# Swapping residues in a nanobody against methylmalonyl-CoA epimerase

The target is methylmalonyl-CoA epimerase: MKLEHIGIAVKDLAASNELFASLLGRAHYKIEAVESEGVSTSFFMAGESKIELLEASRADSPIAKFIEKRGEGIHHLAFEVEDIEAEMKRLQAEGYRLLNETPKRGADNKLICFLHPKSSNGVLVELCQSIKD

The starting nanobody, numbered sequentially rather than by an antibody scheme: QVQLVETGGGLVQPGGSLRLSCAASGFTFSDNWMGWARQVPGKGLEWVSYIGPKGTTYYQDSVKGRFTISRDNAKSTVYLQMNSLKPEDTAVYYCATEQWTSPYGPYEESWGQGTQVTVSS

All structures and outcomes here are computed predictions, not experimental measurements.

## Trial 1: W33K

Trp33, in the binder's CDR1, rests against target Leu99 and Glu101. What does lysine do here?

Prediction: The swap ranks far worse, with no dependable binding pose. Lysine could pair with glutamate, but probably cannot replace the broad ring covering the leucine.

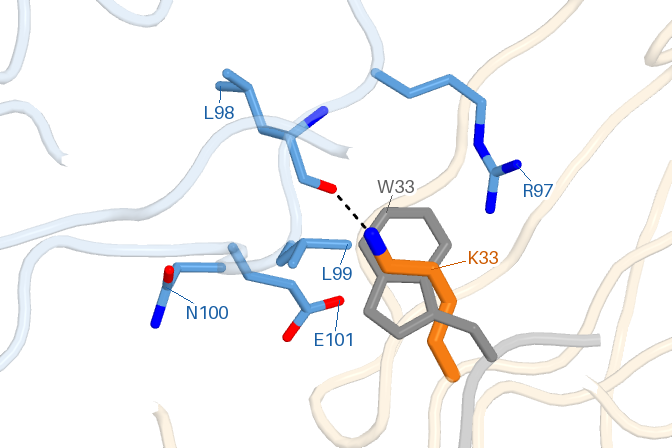
W33K near target Leu99 and Glu101, with the old side chain gray, the new one orange and target residues blue. Here and below, any dashes link polar atoms that lie close in one sampled model; some don't hold up in repeat predictions, and the text doesn't count them.

## Trial 2: Y50P, E98F, P103K

Binder Tyr50 (CDR2) touches target Arg97. In CDR3, Glu98 forms salt bridges to target Arg97 and Lys118 and a hydrogen bond to His116, while Pro103 meets target Phe114. How does replacing all three fare?

Prediction: The combination is expected to hurt. Its placement is uncertain, and no single swap can be blamed.

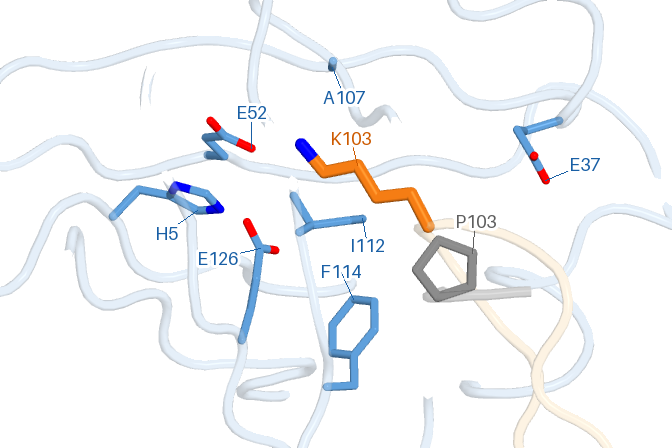
P103K near target Glu37, Ile112 and Phe114.

## Trial 3: E98W

What if only binder Glu98, the partner of target Arg97, His116 and Lys118, changes, this time to tryptophan?

Prediction: The ranking is about the same, so the starting design remains the current lead. Trp98 lies against target Arg97 and hydrogen-bonds to the Leu98 backbone, perhaps offsetting the lost salt bridges.

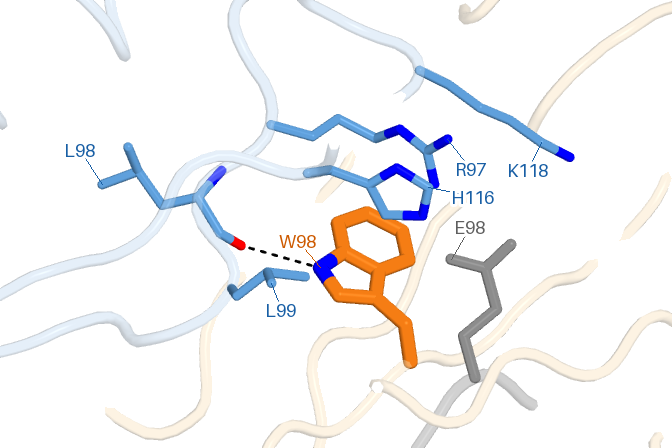
E98W with target Arg97, Leu98, His116 and Lys118.

## Trial 4: W100N, P103I, E109D

In the binder's CDR3, Trp100 contacts target Leu99, Pro117 and Leu124, Pro103 touches Phe114, and Glu109 pairs with Lys118. What comes of changing them together?

Prediction: This trio is expected to enhance affinity and becomes the current lead. Asn100 only grazes the target. Ile103 meets target Val34, Glu37 and Gly106, with a backbone hydrogen bond to Glu37, and Asp109 pairs with target Lys69. The loop may sit better overall, though the credit cannot be divided.

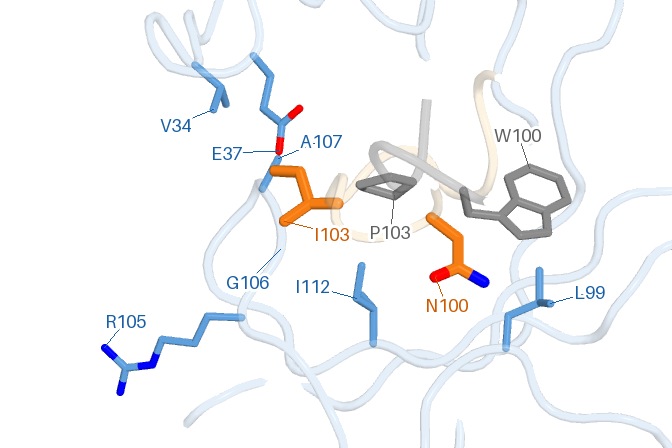
P103I and W100N near target Val34, Glu37, Leu99 and Gly106.

## Trial 5: P106S

Binder Pro106, in CDR3, now leans on target Leu99 and Leu124. How does a small, polar serine compare?

Prediction: It ranks about level and is not kept. Ser106 just brushes target Pro62, but binder Tyr107 picks up target Leu99, possibly compensating.

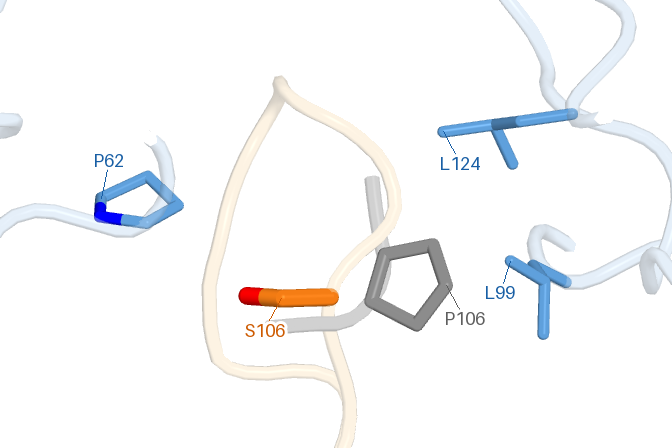
P106S with target Pro62, Leu99 and Leu124.

## Trial 6: G55K, Y58S, E98L

In CDR2, binder Gly55 hydrogen-bonds through its backbone to target Glu101, and Tyr58 contacts target Gln92, Arg97 and the Leu98 backbone. Binder Glu98 holds target Arg97 and His116. What happens when all three change?

Prediction: A large drop in affinity is expected, and no clear pose emerges. Disturbing several contacts along one target loop may be too much.

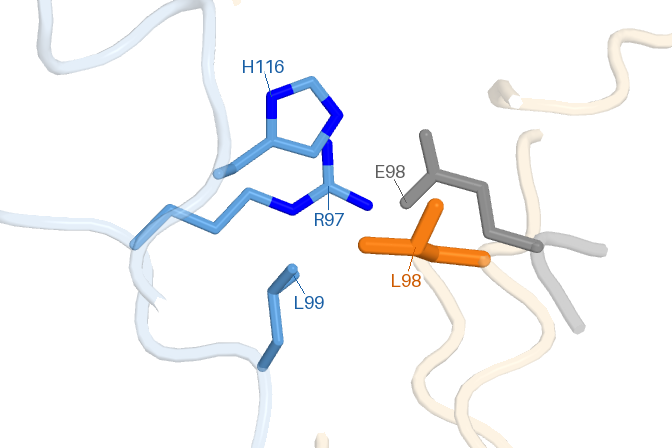
E98L near target Arg97, Leu99 and His116.

## Trial 7: G52K, I103N, Y104I

Binder Gly52 (CDR2) skims target Glu101. In CDR3, Ile103 sits against target Val34, Glu37 and Gly106, and Tyr104 against Glu37 and Val39. How does this set rank?

Prediction: Far worse, with no reliable fit. Crowding at position 52 or poorer packing by CDR3 could each contribute.

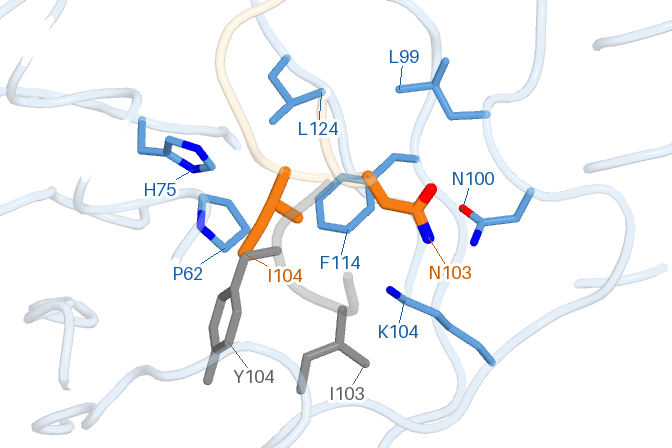
Y104I and I103N near target Pro62, His75 and Phe114.

## Trial 8: N100L

Binder Asn100 makes only glancing contact with target Leu99 and Lys104. What does a hydrophobic leucine change?

Prediction: The swap is expected to reduce affinity. Leu100 does settle against target Leu99, but binder Thr101 loses its backbone hydrogen bond to target Lys104. Loop shape may matter more here than added nonpolar contact.

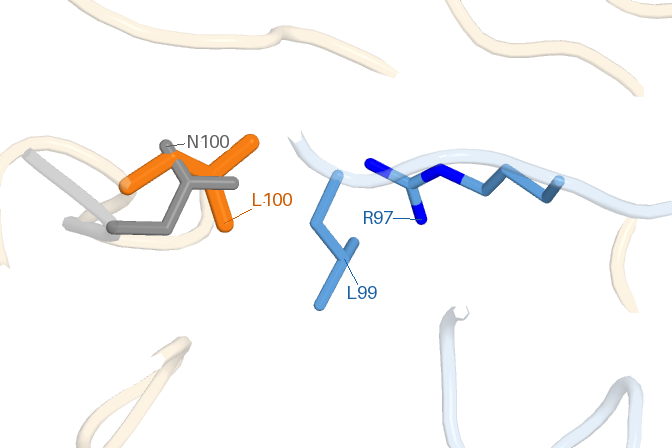
N100L beside target Arg97 and Leu99.

## Trial 9: I103E

Binder Ile103 touches target Val34, Glu37 and Gly106. What is the effect of glutamate?

Prediction: It is expected to hurt badly. Glu103 moves to target Ile112 and Phe114 and hydrogen-bonds to the Ala107 backbone. A negative charge probably suits neither these nonpolar neighbors nor the original spot beside target Glu37.

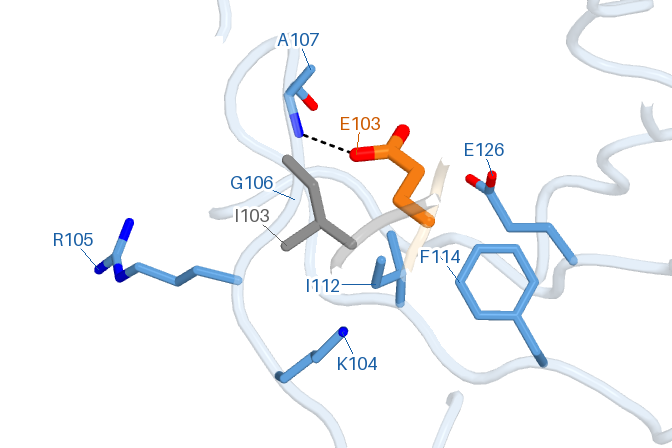
I103E near target Ala107, Ile112 and Phe114.

## Trial 10: S102N

Ser102, in the binder's CDR3, hydrogen-bonds to target Glu37 and touches Pro62. How does the larger asparagine fare?

Prediction: The design ranks much worse. Asn102 loses that bond and only skims target Glu37, Lys104 and Ile112, suggesting that the smaller serine fits better.

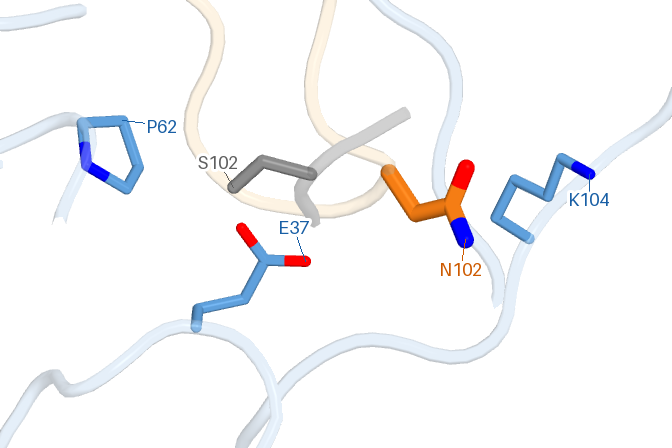
S102N with target Glu37, Pro62 and Lys104.

## Trial 11: Y107F

Binder Tyr107, in CDR3, lies against target Pro62 and Lys65. What follows from removing its hydroxyl?

Prediction: Affinity is expected to fall sharply. Phe107 keeps only target Pro62, and binder Thr101 and Asp109 lose their polar links to the target. With no hydrogen bond seen from the hydroxyl, the contacts don't fully explain so large an effect.

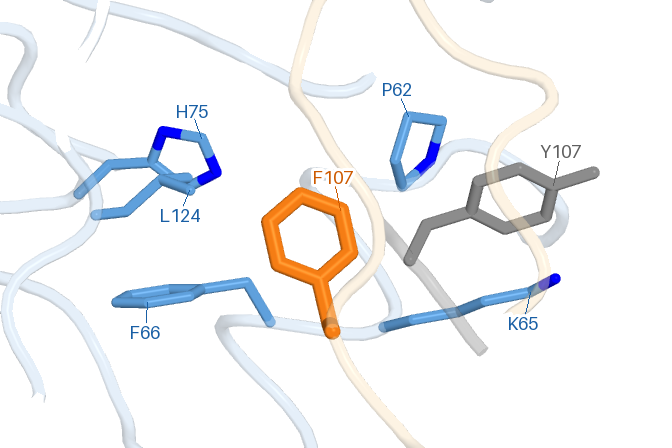
Y107F near target Pro62 and Lys65.

## Trial 12: E98D

Binder Glu98 bonds with target Arg97 and His116. What about aspartate, with the same charge but one carbon fewer?

Prediction: This swap ranks far worse and leaves the pose unresolved. Since uncharged tryptophan was tolerated earlier, reach probably matters more than charge.

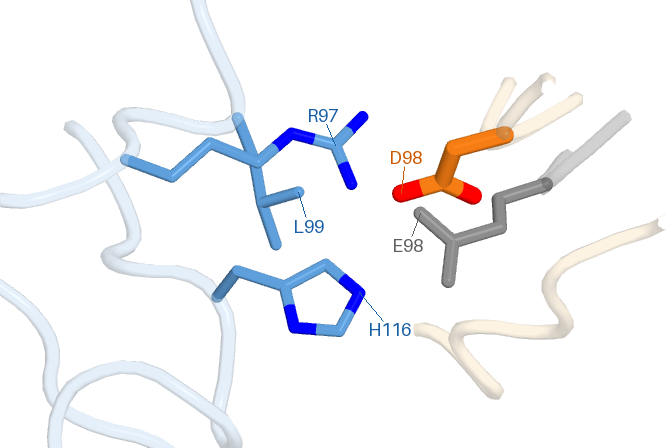
E98D near target Arg97 and His116.

## Trial 13: Y104V

Binder Tyr104 covers target Glu37 and Val39. How does compact valine compare?

Prediction: It is expected to hurt considerably. Val104 touches target Pro62 instead, and binder Ile103 loses its backbone bond to target Glu37. The large ring may help hold this part of CDR3 in place.

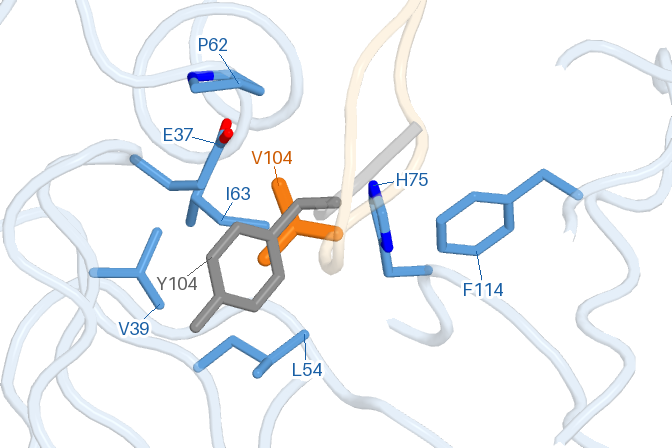
Y104V with target Glu37, Val39 and Pro62.

## Trial 14: G55S, G105S, Y107Q

Binder Gly55 bonds through its backbone to target Glu101, Gly105 (CDR3) grazes Phe114, and Tyr107 contacts Pro62 and Lys65. What do three polar replacements bring?

Prediction: The variant ranks far worse, without a trustworthy pose. Losing glycine's flexibility or tyrosine's ring could be responsible.

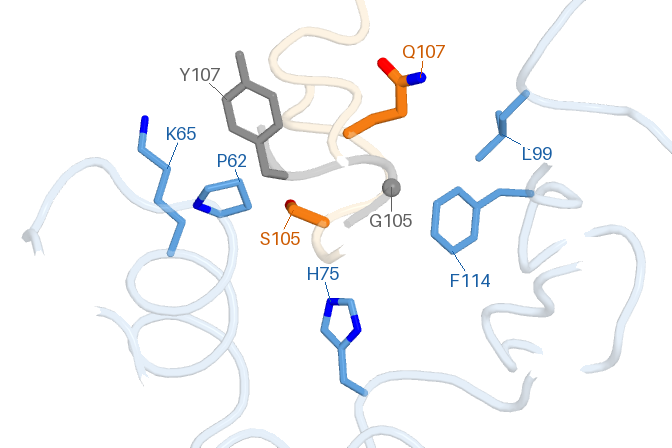
Y107Q and G105S overlaid on the current lead's pose, near target Pro62, Lys65 and Phe114.

## Trial 15: P53I, Y58L, T101L

Binder Pro53 (CDR2) brushes target Glu101, Tyr58 engages Gln92, Arg97 and Leu98, and the Thr101 backbone bonds to target Lys104. How do aliphatic replacements fare?

Prediction: Together they are expected to reduce affinity greatly, and the docking is uncertain. Leu58 cannot make tyrosine's side-chain hydrogen bond, though its share of the loss is unknown.

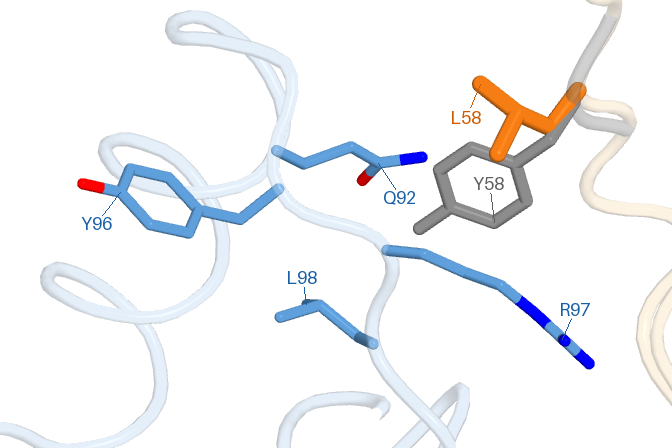
Y58L overlaid on the current lead's pose, near target Gln92, Arg97 and Leu98.

## Trial 16: E98W

Binder Glu98 still pairs with target Arg97 and His116, but CDR3 has changed since trial 3. What does tryptophan do now?

Prediction: The swap is expected to help, and this becomes the current lead. The pose shifts, with Trp98 against target Arg97 and His116 and hydrogen-bonded to the Leu98 backbone. Binder Trp33 also gains target Leu98, and framework Trp47 reaches Arg97. Aromatic rings pair well with arginine and histidine, and the His116 contact, absent in trial 3, may explain the difference.

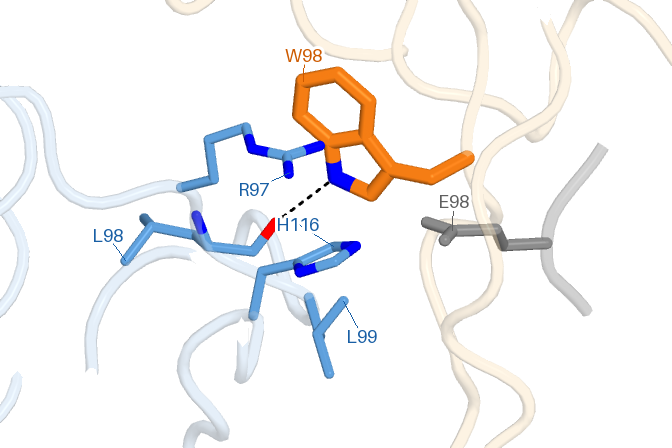
E98W with target Arg97, Leu98 and His116.

## Trial 17: P106S

In the shifted pose, binder Pro106 has no consistent contact with the target. How does serine rank in this setting?

Prediction: It ranks better, making this the current lead. Ser106 only grazes target Pro62, but binder Asn100 hydrogen-bonds to target Asn100, and binder Trp33 to the target's Leu99 backbone, while some other hydrogen bonds disappear. Unlike in trial 5, proline has no packing to lose, so freeing the loop may pay off.

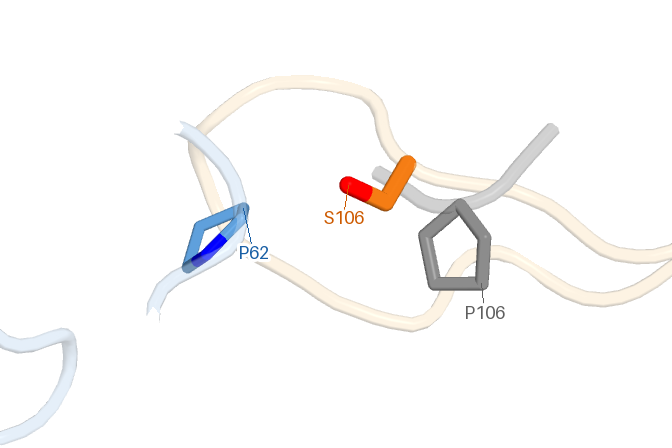
P106S beside target Pro62.

## Trial 18: K54W

Binder Lys54, in CDR2, touches target Glu101 and Thr102 and bonds to Glu101 through its backbone. What does tryptophan do here?

Prediction: A steep loss of affinity is expected. Trp54 keeps the Glu101 contacts but loses target Thr102. Removing a positive charge beside the glutamate may also cost something.

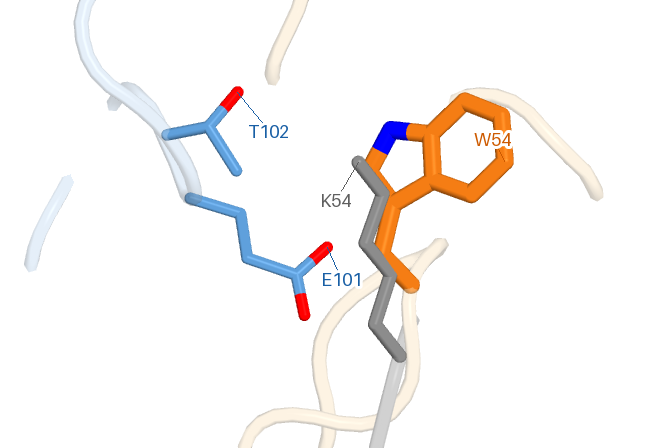
K54W with target Glu101 and Thr102.

## The final design

The best design comes from trial 17 and carries E98W, W100N, P103I, P106S and E109D. It ranks far better than the start, and its interface is predicted with confidence.

Final sequence: QVQLVETGGGLVQPGGSLRLSCAASGFTFSDNWMGWARQVPGKGLEWVSYIGPKGTTYYQDSVKGRFTISRDNAKSTVYLQMNSLKPEDTAVYYCATWQNTSIYGSYEDSWGQGTQVTVSS

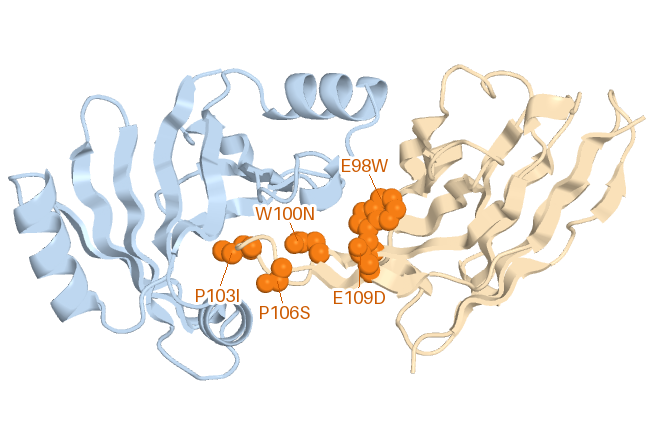
The final complex, with the target pale blue, the binder pale orange and changed side chains as orange spheres.

## What this target wants

The predictions favor a binder that grips the target loop from Arg97 to Glu101. Binder Trp47, Tyr50 and Trp98 surround target Arg97, while Trp33 and Trp98 hydrogen-bond to the loop's backbone. The binder's Lys54, Gly55 and Thr56 bond to target Glu101 through their backbones.

In CDR3, they favor a small serine at 102, a nonpolar isoleucine at 103 and a tyrosine at 104, facing target Glu37, Val39 and Pro62. Binder Tyr107 ends up against target Leu99, His116 and Pro117, with Asp109 also at His116. Polar asparagine outranks leucine at binder position 100, although Asn100, Ile103 and Asp109 were only introduced together.

The swaps to avoid, by these predictions, are lysine at 33, tryptophan at 54, glutamate at 103, valine at 104 and even the conservative E98D, S102N and Y107F. Context matters too: Trp98 and Ser106 are expected to help only after other parts of CDR3 have changed.